# Tuning a minibinder against an Hpt domain

The target is a bacterial Hpt domain-containing protein.

Target sequence: MGTTLDEDITAREAQSTDRPVDLAHLARQTMGSRELEREVLHLFLRQTARVMPRFADPSADRVLLAHILLGSARGIGARQVAAAAERLEQVARVNPRAIERELDDLAEAIETTNSFIRTLVAA

Starting binder sequence: DDDDEDDDEISEEEREIIALFEILYPLLRGLGNEEDAEKIFRIIRRFTNGHSEEAIRRFLRAFRASQ

Computed backbone of the complex, before any changes:
């Protein structure tokens, strides 16, 4: 369990989970390198910009597209995007034509997350 | 077909390449891997400090084969 009974640790974890990106997770994945964090976040911005429009193509593999976003979001600690991508993947496996709500949820999570990311990489 | 895994030892540098690969791999699946293969190579080389170009290219080949 990531939480301890220490209130200070719990407060830091709660503060971290309020952000669209779990910065502690990202720091661990990038070995504390701020430069690498920036590169990874730029890649995420590019990936979401390239992948999200592909959902509009009725011939696209929507399960694969959702799975790609799920992996990327988990990798950088974008938990809301990961949750939305996972739900979209699950629905697309059952009926790829009935994904409108889940795609809207995913787009909203991505917009929130990417707005936050842009403030990090601009700084 | 026996690789360096028979040594039972993964160096800190190899752990760094593996960790970088794990976060970079899903990001590249959505970008058309060819565009960013060189970028991954530069990132890994830059942040692992000391891995040979050959070792890094071996990981990138494995990445592409897993497509």
């Amino acid at each position: 369990m990531g939480t301890t009974l220490d209130e200070d640790i719990t407060a830091r974890e709660a503060q971290s989970t309020d952000r669209p990106v779990d910065l502690a997770h990202l720091a661990r994945q990038t070995m504390g390198s701020r430069e690498l964090e920036r590169e990874v976040l730029h890649l995420f911005l590019r990936q979401t910009a390239r992948v999200m429009p592909r959902f509009a193509d009725p011939s696209a593999d929507r399960v694969l597209l959702a799975h790609i976003l799920l992996g990327s979001a988990r990798g950088i600690g974008a938990r809301q995007v990961a949750a939305a991508a996972e739900r979209l993947e699950q629905v697309a496996r059952v009926n790829p034509r009935a994904i409108e709500r889940e795609l809207d949820d995913l787009a909203e999570a991505i917009e929130t997350t990417n707005s936050f990311i842009r403030t990090l990489v601009a700084a | 077909d026996d690789d360096d895994e028979d040594d039972d030892e993964i160096s800190e540098e190899e752990r760094e390449i593996i960790a970088l690969f794990e976060i970079l791999y899903p990001l590249l699946r959505g970008l058309g891997n060819e565009e960013d293969a060189e970028k991954i190579f530069r990132i890994i080389r830059r942040f692992t400090n000391g891995h040979s170009e050959e070792a890094i290219r071996r990981f990138l080949r494995a990445f592409r084969a897993s497509q």

All structures and binding changes here are a model's predictions for each variant, not measurements.

## Leu20→Ser and Leu31→Glu

Q: What happens when the starting binder takes Leu20→Ser in helix 2 and Leu31→Glu in the following loop?

A: The pair is predicted to diminish binding, so the starting binder remains the working design. Its Leu20 rests against target Met31, and its Leu31 against target Arg46, Gln47 and Arg50. The mutant cannot be placed reliably on the target, perhaps because two nonpolar contacts turn polar at once.

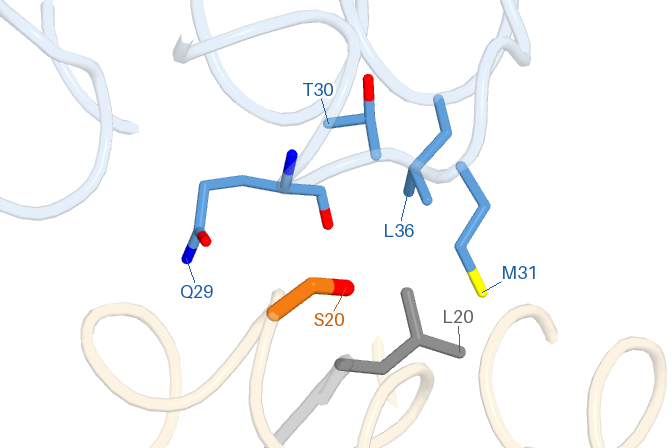
Leu20→Ser overlaid on the earlier pose, with the old side chain gray, the new one orange and target Gln29, Thr30, Met31 and Leu36 blue. Each close-up shows one of several predicted models, with close polar atoms joined by dashes; the text goes by what most predictions agree on, which may be fewer bonds.

## Leu24→Met and Pro26→Ile

Q: How do two nonpolar replacements in helix 2, Leu24→Met and Pro26→Ile, fare?

A: The modelled interaction gets weaker. Binder Leu24 only grazes target Val40 and Leu43, while binder Pro26 lies against target Gly71 and Ser72 and makes backbone hydrogen bonds to Gln47 and Ser72. No dependable pose emerges for the mutant. Isoleucine may crowd this close approach, though either replacement could be responsible.

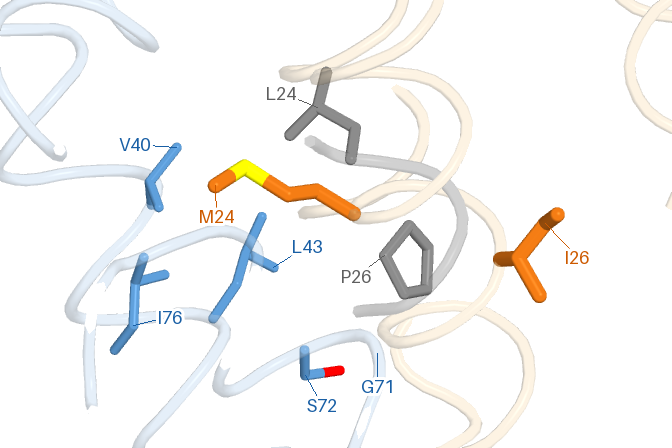
Pro26→Ile and Leu24→Met overlaid on the earlier pose, with target Val40, Leu43, Gly71 and Ser72.

## Leu27→Lys

Q: What does Leu27→Lys, near the end of helix 2, do on its own?

A: Predicted binding is weaker. Binder Leu27 nestles against target Leu43, Phe44 and Ser72, and with lysine there the binder has no convincing placement. This largely nonpolar patch probably offers little to repay the cost of taking a charge out of water.

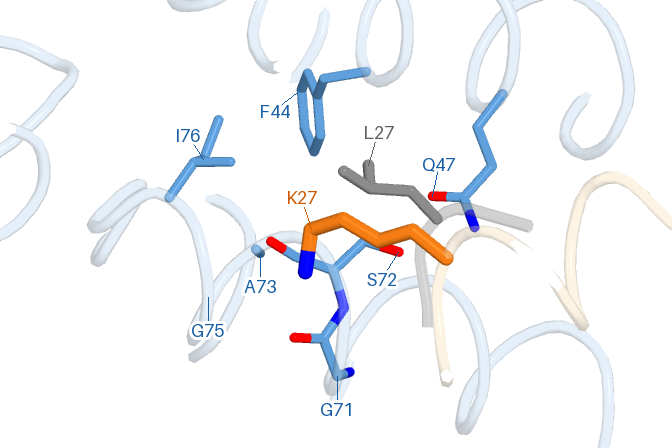
Leu27→Lys overlaid on the earlier pose, with target Phe44, Gln47, Ser72 and Ile76.

## Arg29→Leu

Q: What follows from Arg29→Leu, which removes a charge from the binder's loop?

A: Predicted binding is about the same, and the working design keeps arginine. Both side chains lean on target Ile68, suggesting that this contact needs a stretch of hydrocarbon more than a charge. Elsewhere, binder Leu27 gains contact with target Gln47, while binder Ile23 loses target Gln29.

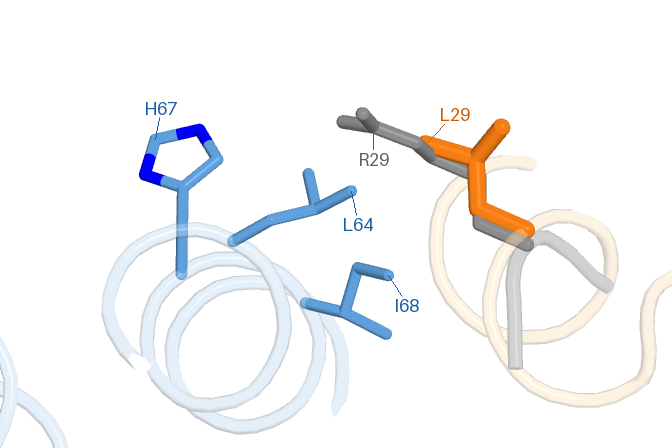
Arg29→Leu beside target Leu64, His67 and Ile68.

## Ile23→Val and Leu27→Lys

Q: What if Leu27→Lys comes with Ile23→Val, one helical turn earlier?

A: This combination is predicted to diminish binding. Binder Ile23 touches target Gln29, Val40 and Gly75, and valine is one carbon smaller. The mutant's position is uncertain, but lysine alone already has that effect, so little can be learned about valine.

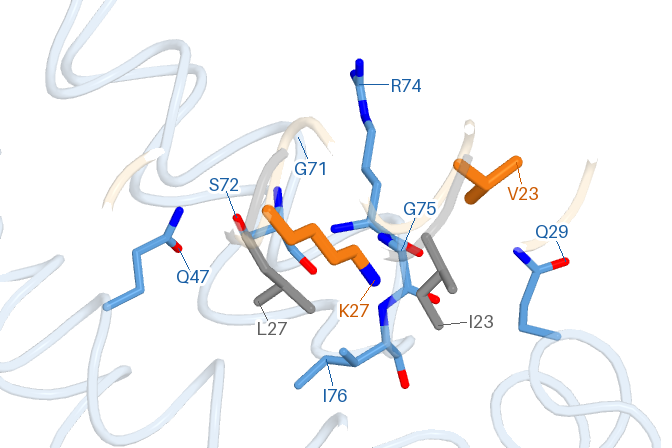
Leu27→Lys and Ile23→Val overlaid on the earlier pose, with target Gln29, Gln47, Ser72 and Gly75.

## Ile23→Gln and Arg46→Gln

Q: How does the binder respond to Ile23→Gln in helix 2 and Arg46→Gln in helix 3?

A: Its modelled interaction gets weaker, with no reliable pose. One replacement puts a polar amide where isoleucine meets target Val40 and Gly75. The other removes the charge that binder Arg46 uses in a salt bridge with target Glu35. Either could account for the decline.

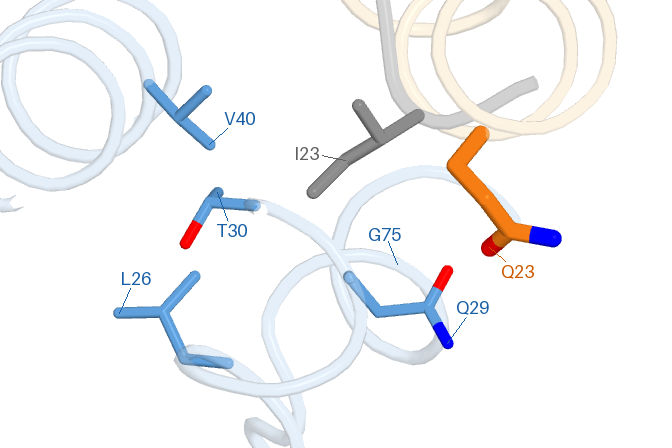
Ile23→Gln near target Gln29, Thr30, Val40 and Gly75.

## Leu24→Glu and Arg46→Gln

Q: What happens when Arg46→Gln is paired with Leu24→Glu in helix 2?

A: Predicted binding is weaker, and the model cannot settle on an arrangement. Besides giving up the charge that pairs with target Glu35, the mutant has a carboxylate where leucine skims target Val40 and Leu43. Those nonpolar neighbours may suit it poorly, but the two effects cannot be separated.

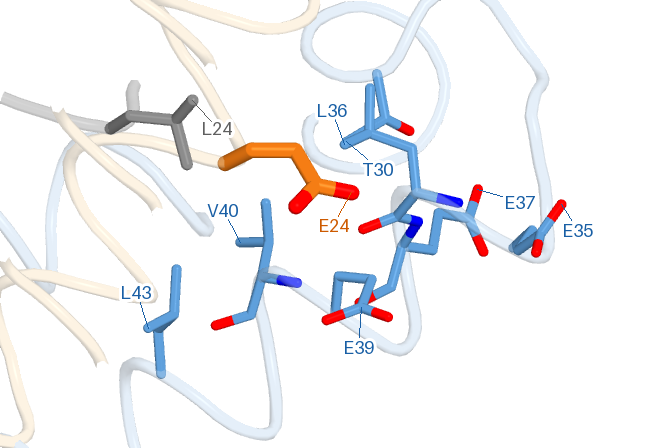
Leu24→Glu overlaid on the earlier pose, with target Leu36, Glu39, Val40 and Leu43.

## Leu31→Val and Phe47→Asn

Q: What comes of Leu31→Val in the loop together with Phe47→Asn in helix 3?

A: The pair is predicted to boost binding, and this mutant becomes the working design. Binder Val31 keeps leucine's contacts with target Arg46, Gln47 and Arg50 and adds a backbone hydrogen bond to Arg50. Where binder Phe47 covers target Ser33, Glu35 and Leu36, asparagine merely brushes Ser33.

Binder Leu28 and Asp36 now reach target Leu43, and binder Lys39 presses against target Glu39, although binder Leu20 leaves target Met31. The smaller side chains may let the binder seat itself differently, but neither can be credited alone.

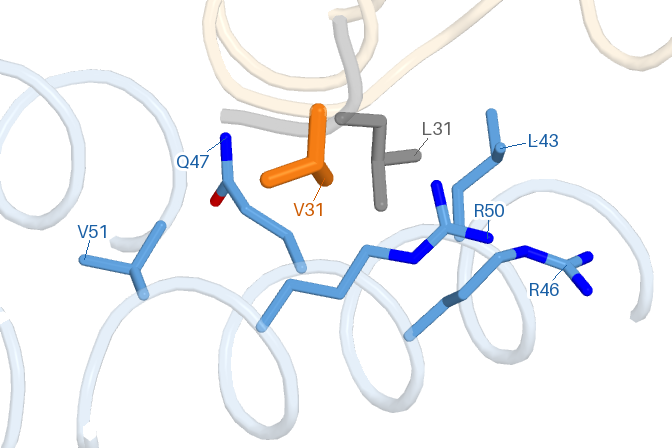
Leu31→Val beside target Arg46, Gln47 and Arg50.

## Leu28→Glu

Q: What is the effect of Leu28→Glu at the end of helix 2?

A: The modelled interaction gets weaker. In the working design, Leu28 sits against target Leu43, whereas the mutant has no trustworthy pose. A charged glutamate is probably a poor substitute in this contact between two leucines.

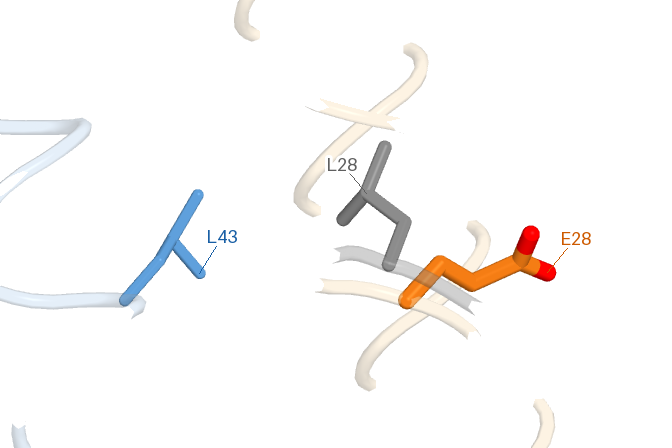
Leu28→Glu beside target Leu43.

## Ala19→Lys and Ile40→Val

Q: How do Ala19→Lys in helix 2 and Ile40→Val in helix 3 play out?

A: Predicted binding is essentially unchanged, and neither is kept. Binder position 19 hardly reaches target Gln29 with either side chain. Binder Ile40 rests on target Glu39 and Leu43, while valine only skims these and Leu36, so some loosening here appears tolerable.

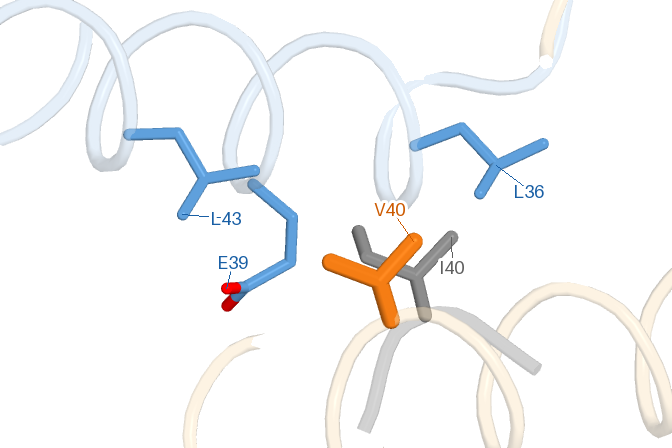
Ile40→Val near target Leu36, Glu39 and Leu43.

## Leu27→Glu and Leu28→Trp

Q: What about the adjacent helix 2 replacements Leu27→Glu and Leu28→Trp?

A: Predicted binding is far weaker, and no credible complex emerges. Both binder leucines touch target Leu43, and Leu27 also meets target Phe44 and Ser72. Glutamate probably pays a price for burying charge, as lysine seems to, and the bulky tryptophan may add crowding.

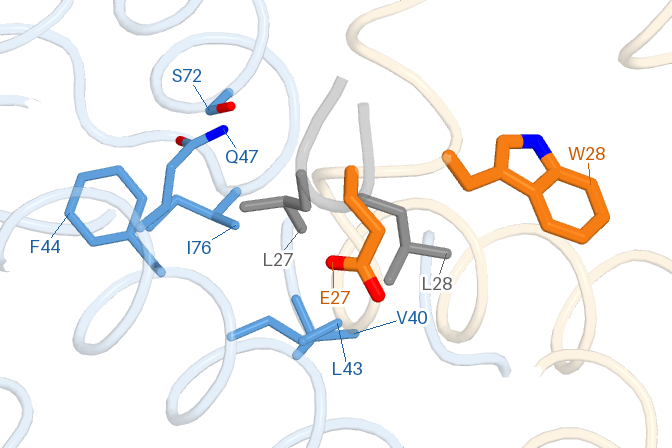
Leu27→Glu and Leu28→Trp overlaid on the earlier pose, with target Val40, Leu43, Phe44 and Ser72.

## Val31→Ser and Ile43→Asn

Q: Where do Val31→Ser in the loop and Ile43→Asn in helix 3 lead?

A: They are predicted to diminish binding. Binder Val31 lies along target Arg46, Gln47 and Arg50, and binder Ile43 along target Glu35, Leu36 and Glu39. The mutant cannot be positioned with confidence. Even charged target residues have hydrocarbon stems, which small polar side chains may cover less well.

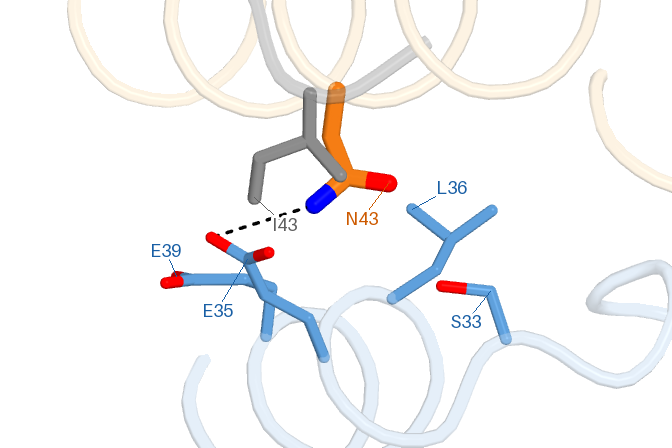
Ile43→Asn near target Ser33, Glu35, Leu36 and Glu39.

## Ile23→Val and Leu24→Ala

Q: What happens when Ile23→Val and Leu24→Ala shorten two side chains in helix 2?

A: The modelled interaction gets weaker. Binder Ile23 currently contacts target Gln29 and Gly75, while binder Leu24 just reaches target Val40 and Leu43. The mutant lacks a dependable pose, possibly because trimming both leaves too little nonpolar bulk to fill the space.

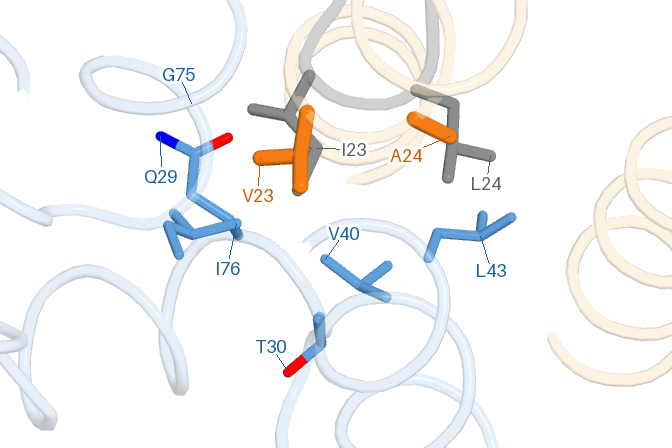
Ile23→Val and Leu24→Ala near target Gln29, Val40, Leu43 and Gly75.

## Ile23→Met

Q: How does the single replacement Ile23→Met in helix 2 fare?

A: Predicted binding is stronger, and methionine joins the working design. It retains the contacts with target Gln29 and Gly75 and also reaches Val40, probably because its longer, unbranched chain can extend further while staying nonpolar. Binder Leu20 gains target Leu36 and binder Thr48 gains target Met31, while binder Ile40 loses target Glu39.

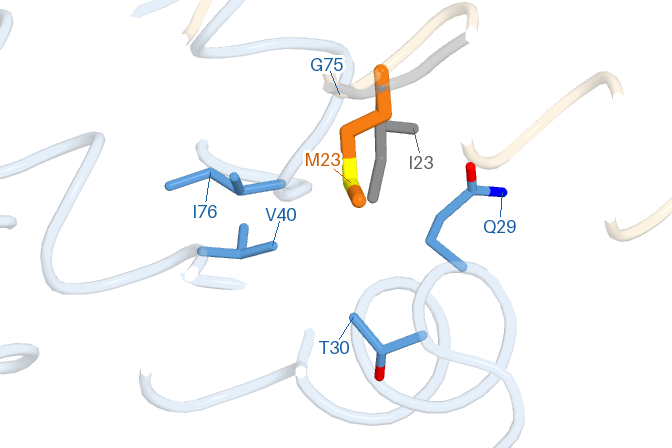
Ile23→Met among target Gln29, Val40, Gly75 and Ile76.

## Ile17→Leu and Leu20→Ala

Q: What do Ile17→Leu and Leu20→Ala, earlier in helix 2, do together?

A: They are predicted to diminish binding sharply. Binder Leu20 rests on target Leu36, whereas alanine only grazes target Gln29 and Met31. Binder Leu17 makes a new contact with target Met31, but binder Glu16 and Thr48 lose theirs. Binder Ile40 also gains target Leu36 and Glu39, which apparently cannot make up for the missing leucine at position 20.

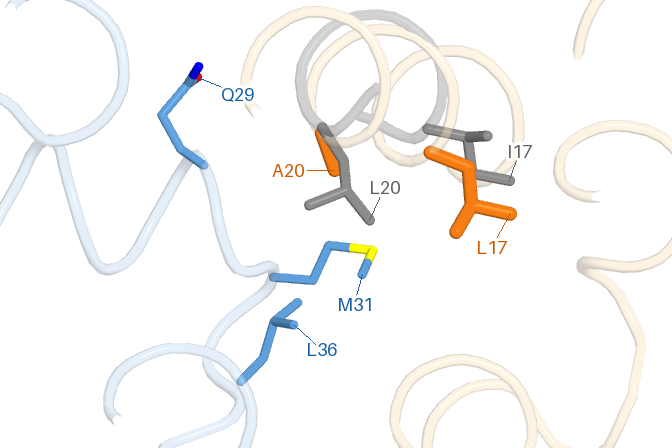
Leu20→Ala and Ile17→Leu near target Gln29, Met31 and Leu36.

## Ile17→Leu and Pro26→Ala

Q: What if Ile17→Leu comes with Pro26→Ala, further along the same helix?

A: The modelled interaction gets stronger, and both enter the working design. Neither side chain at binder position 17 has a steady target contact. Binder Ala26 keeps the backbone hydrogen bonds to target Gln47 and Ser72 and still lies against Gly71, though no longer against Ser72. Binder Glu16 loses target Met31, and binder Ile43 loses target Glu39.

These contacts do not explain the gain. Alanine may suit the helix better than proline while remaining small, but it is not tested alone.

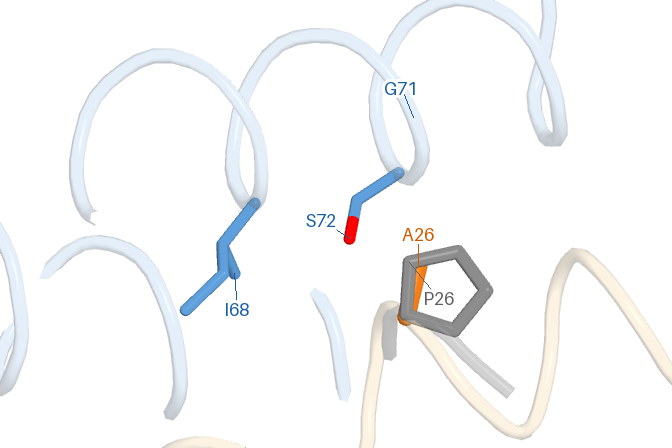
Pro26→Ala beside target Ile68, Gly71 and Ser72.

## Val31→Glu and Ile44→Tyr

Q: What results from Val31→Glu in the loop and Ile44→Tyr in helix 3?

A: Predicted binding is weaker. Binder Glu31 keeps valine's contact and backbone hydrogen bond with target Arg50 and adds a salt bridge to target Arg54, but gives up Gln47. Binder position 44 switches from target Leu36 to Met31, while binder Leu20 loses Leu36 and binder Thr48 loses Met31. One salt bridge may be too little to offset the disturbed packing.

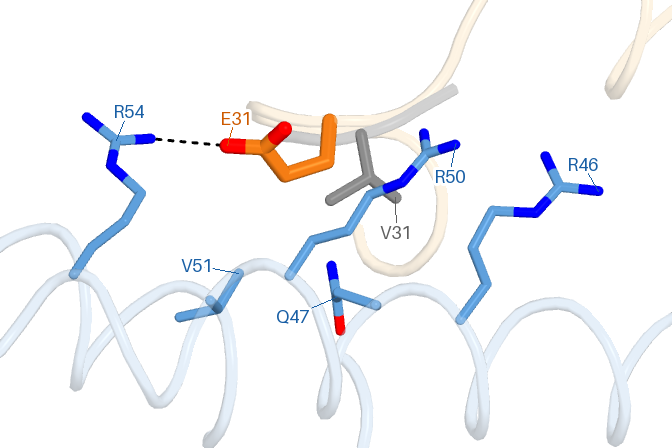
Val31→Glu near target Gln47, Arg50 and Arg54.

## Ala19→Lys and Leu20→Met

Q: How does the binder fare with Ala19→Lys and Leu20→Met in helix 2?

A: The modelled interaction holds about level, so the working design stays as it is. Lysine, like alanine, scarcely meets target Gln29. Methionine keeps leucine's contact with target Met31 but not with Leu36, suggesting that binder position 20 can accept another sizeable nonpolar residue.

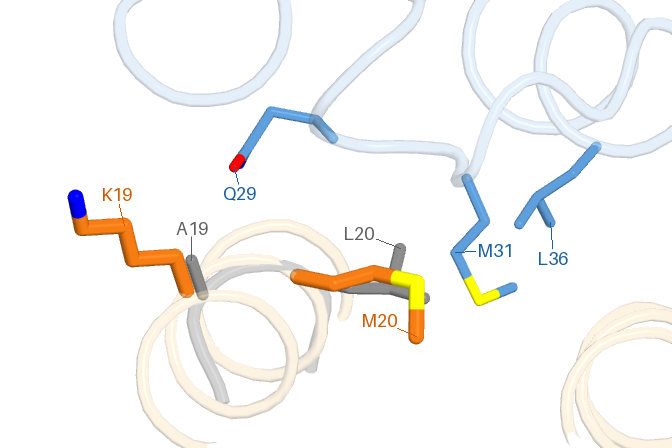
Leu20→Met and Ala19→Lys near target Gln29, Met31 and Leu36.

## Ala19→Pro and Asn33→Thr

Q: What is the effect of Ala19→Pro in helix 2 with Asn33→Thr in the loop?

A: The pair is predicted to boost binding, and both are kept. Binder position 19 still only brushes target Gln29, and position 33 has no steady target contact before or after. Binder Ile43 regains target Glu39. The replaced residues' own contacts offer no explanation, though a subtle change in the binder's shape is possible.

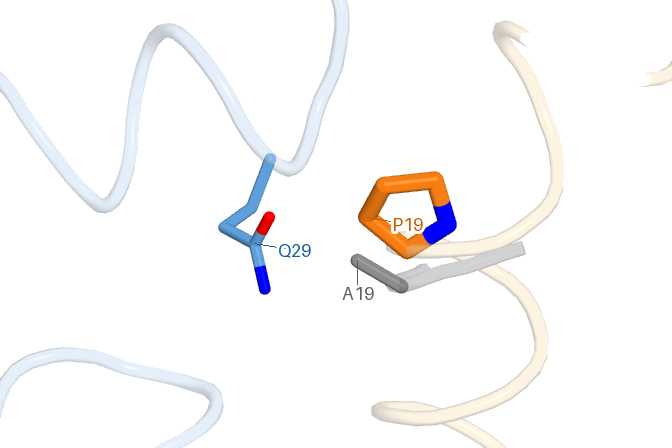
Ala19→Pro beside target Gln29.

## The resulting design

This working design is the best overall, with predicted binding far stronger than at the start and a confidently modelled interface. It carries Ile17→Leu, Ala19→Pro, Ile23→Met, Pro26→Ala, Leu31→Val, Asn33→Thr and Phe47→Asn.

Final binder sequence: DDDDEDDDEISEEERELIPLFEMLYALLRGVGTEEDAEKIFRIIRRNTNGHSEEAIRRFLRAFRASQ

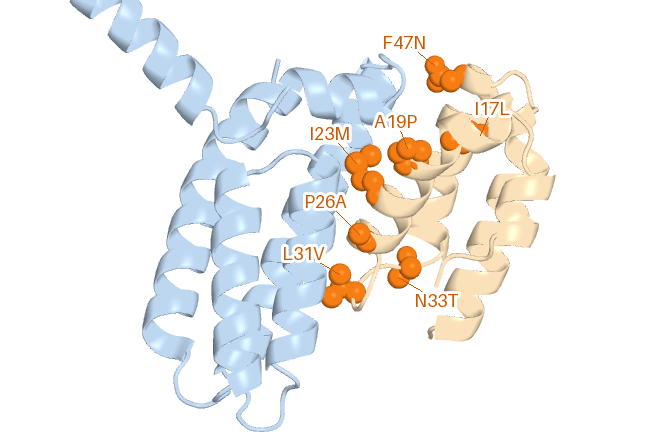
The whole final complex, with the target pale blue, the binder pale orange and side chains that differ from the start as orange spheres.

## What this target wants from a binder

The predictions favor a nonpolar face on binder helix 2. Leu27 lies at its centre, against target Val40, Leu43, Phe44, Ser72 and Ile76, with binder Leu28 also covering Leu43. Binder position 23 does best with a long, flexible methionine reaching target Gln29, Val40, Gly75 and Ile76. Binder position 20 suits leucine or methionine beside target Met31, and position 26 suits a small residue such as alanine, with backbone hydrogen bonds to target Gln47 and Ser72.

In the binder's loop, the favored designs have a compact valine at position 31 against target Gln47 and Arg50, while position 29 accepts arginine or leucine. On binder helix 3, Ile40, Ile43 and Ile44 gather around target Leu36. Two salt bridges flank them, binder Asp36 with target Arg46 and binder Arg46 with target Glu35, though neither is tested alone. Binder position 47 need not be aromatic.

The predictions argue most directly against charge at binder positions 27 and 28. Paired replacements also caution, less conclusively, against small or polar residues at positions 20, 23, 24, 31 and 43, and against added bulk at 26 and 44.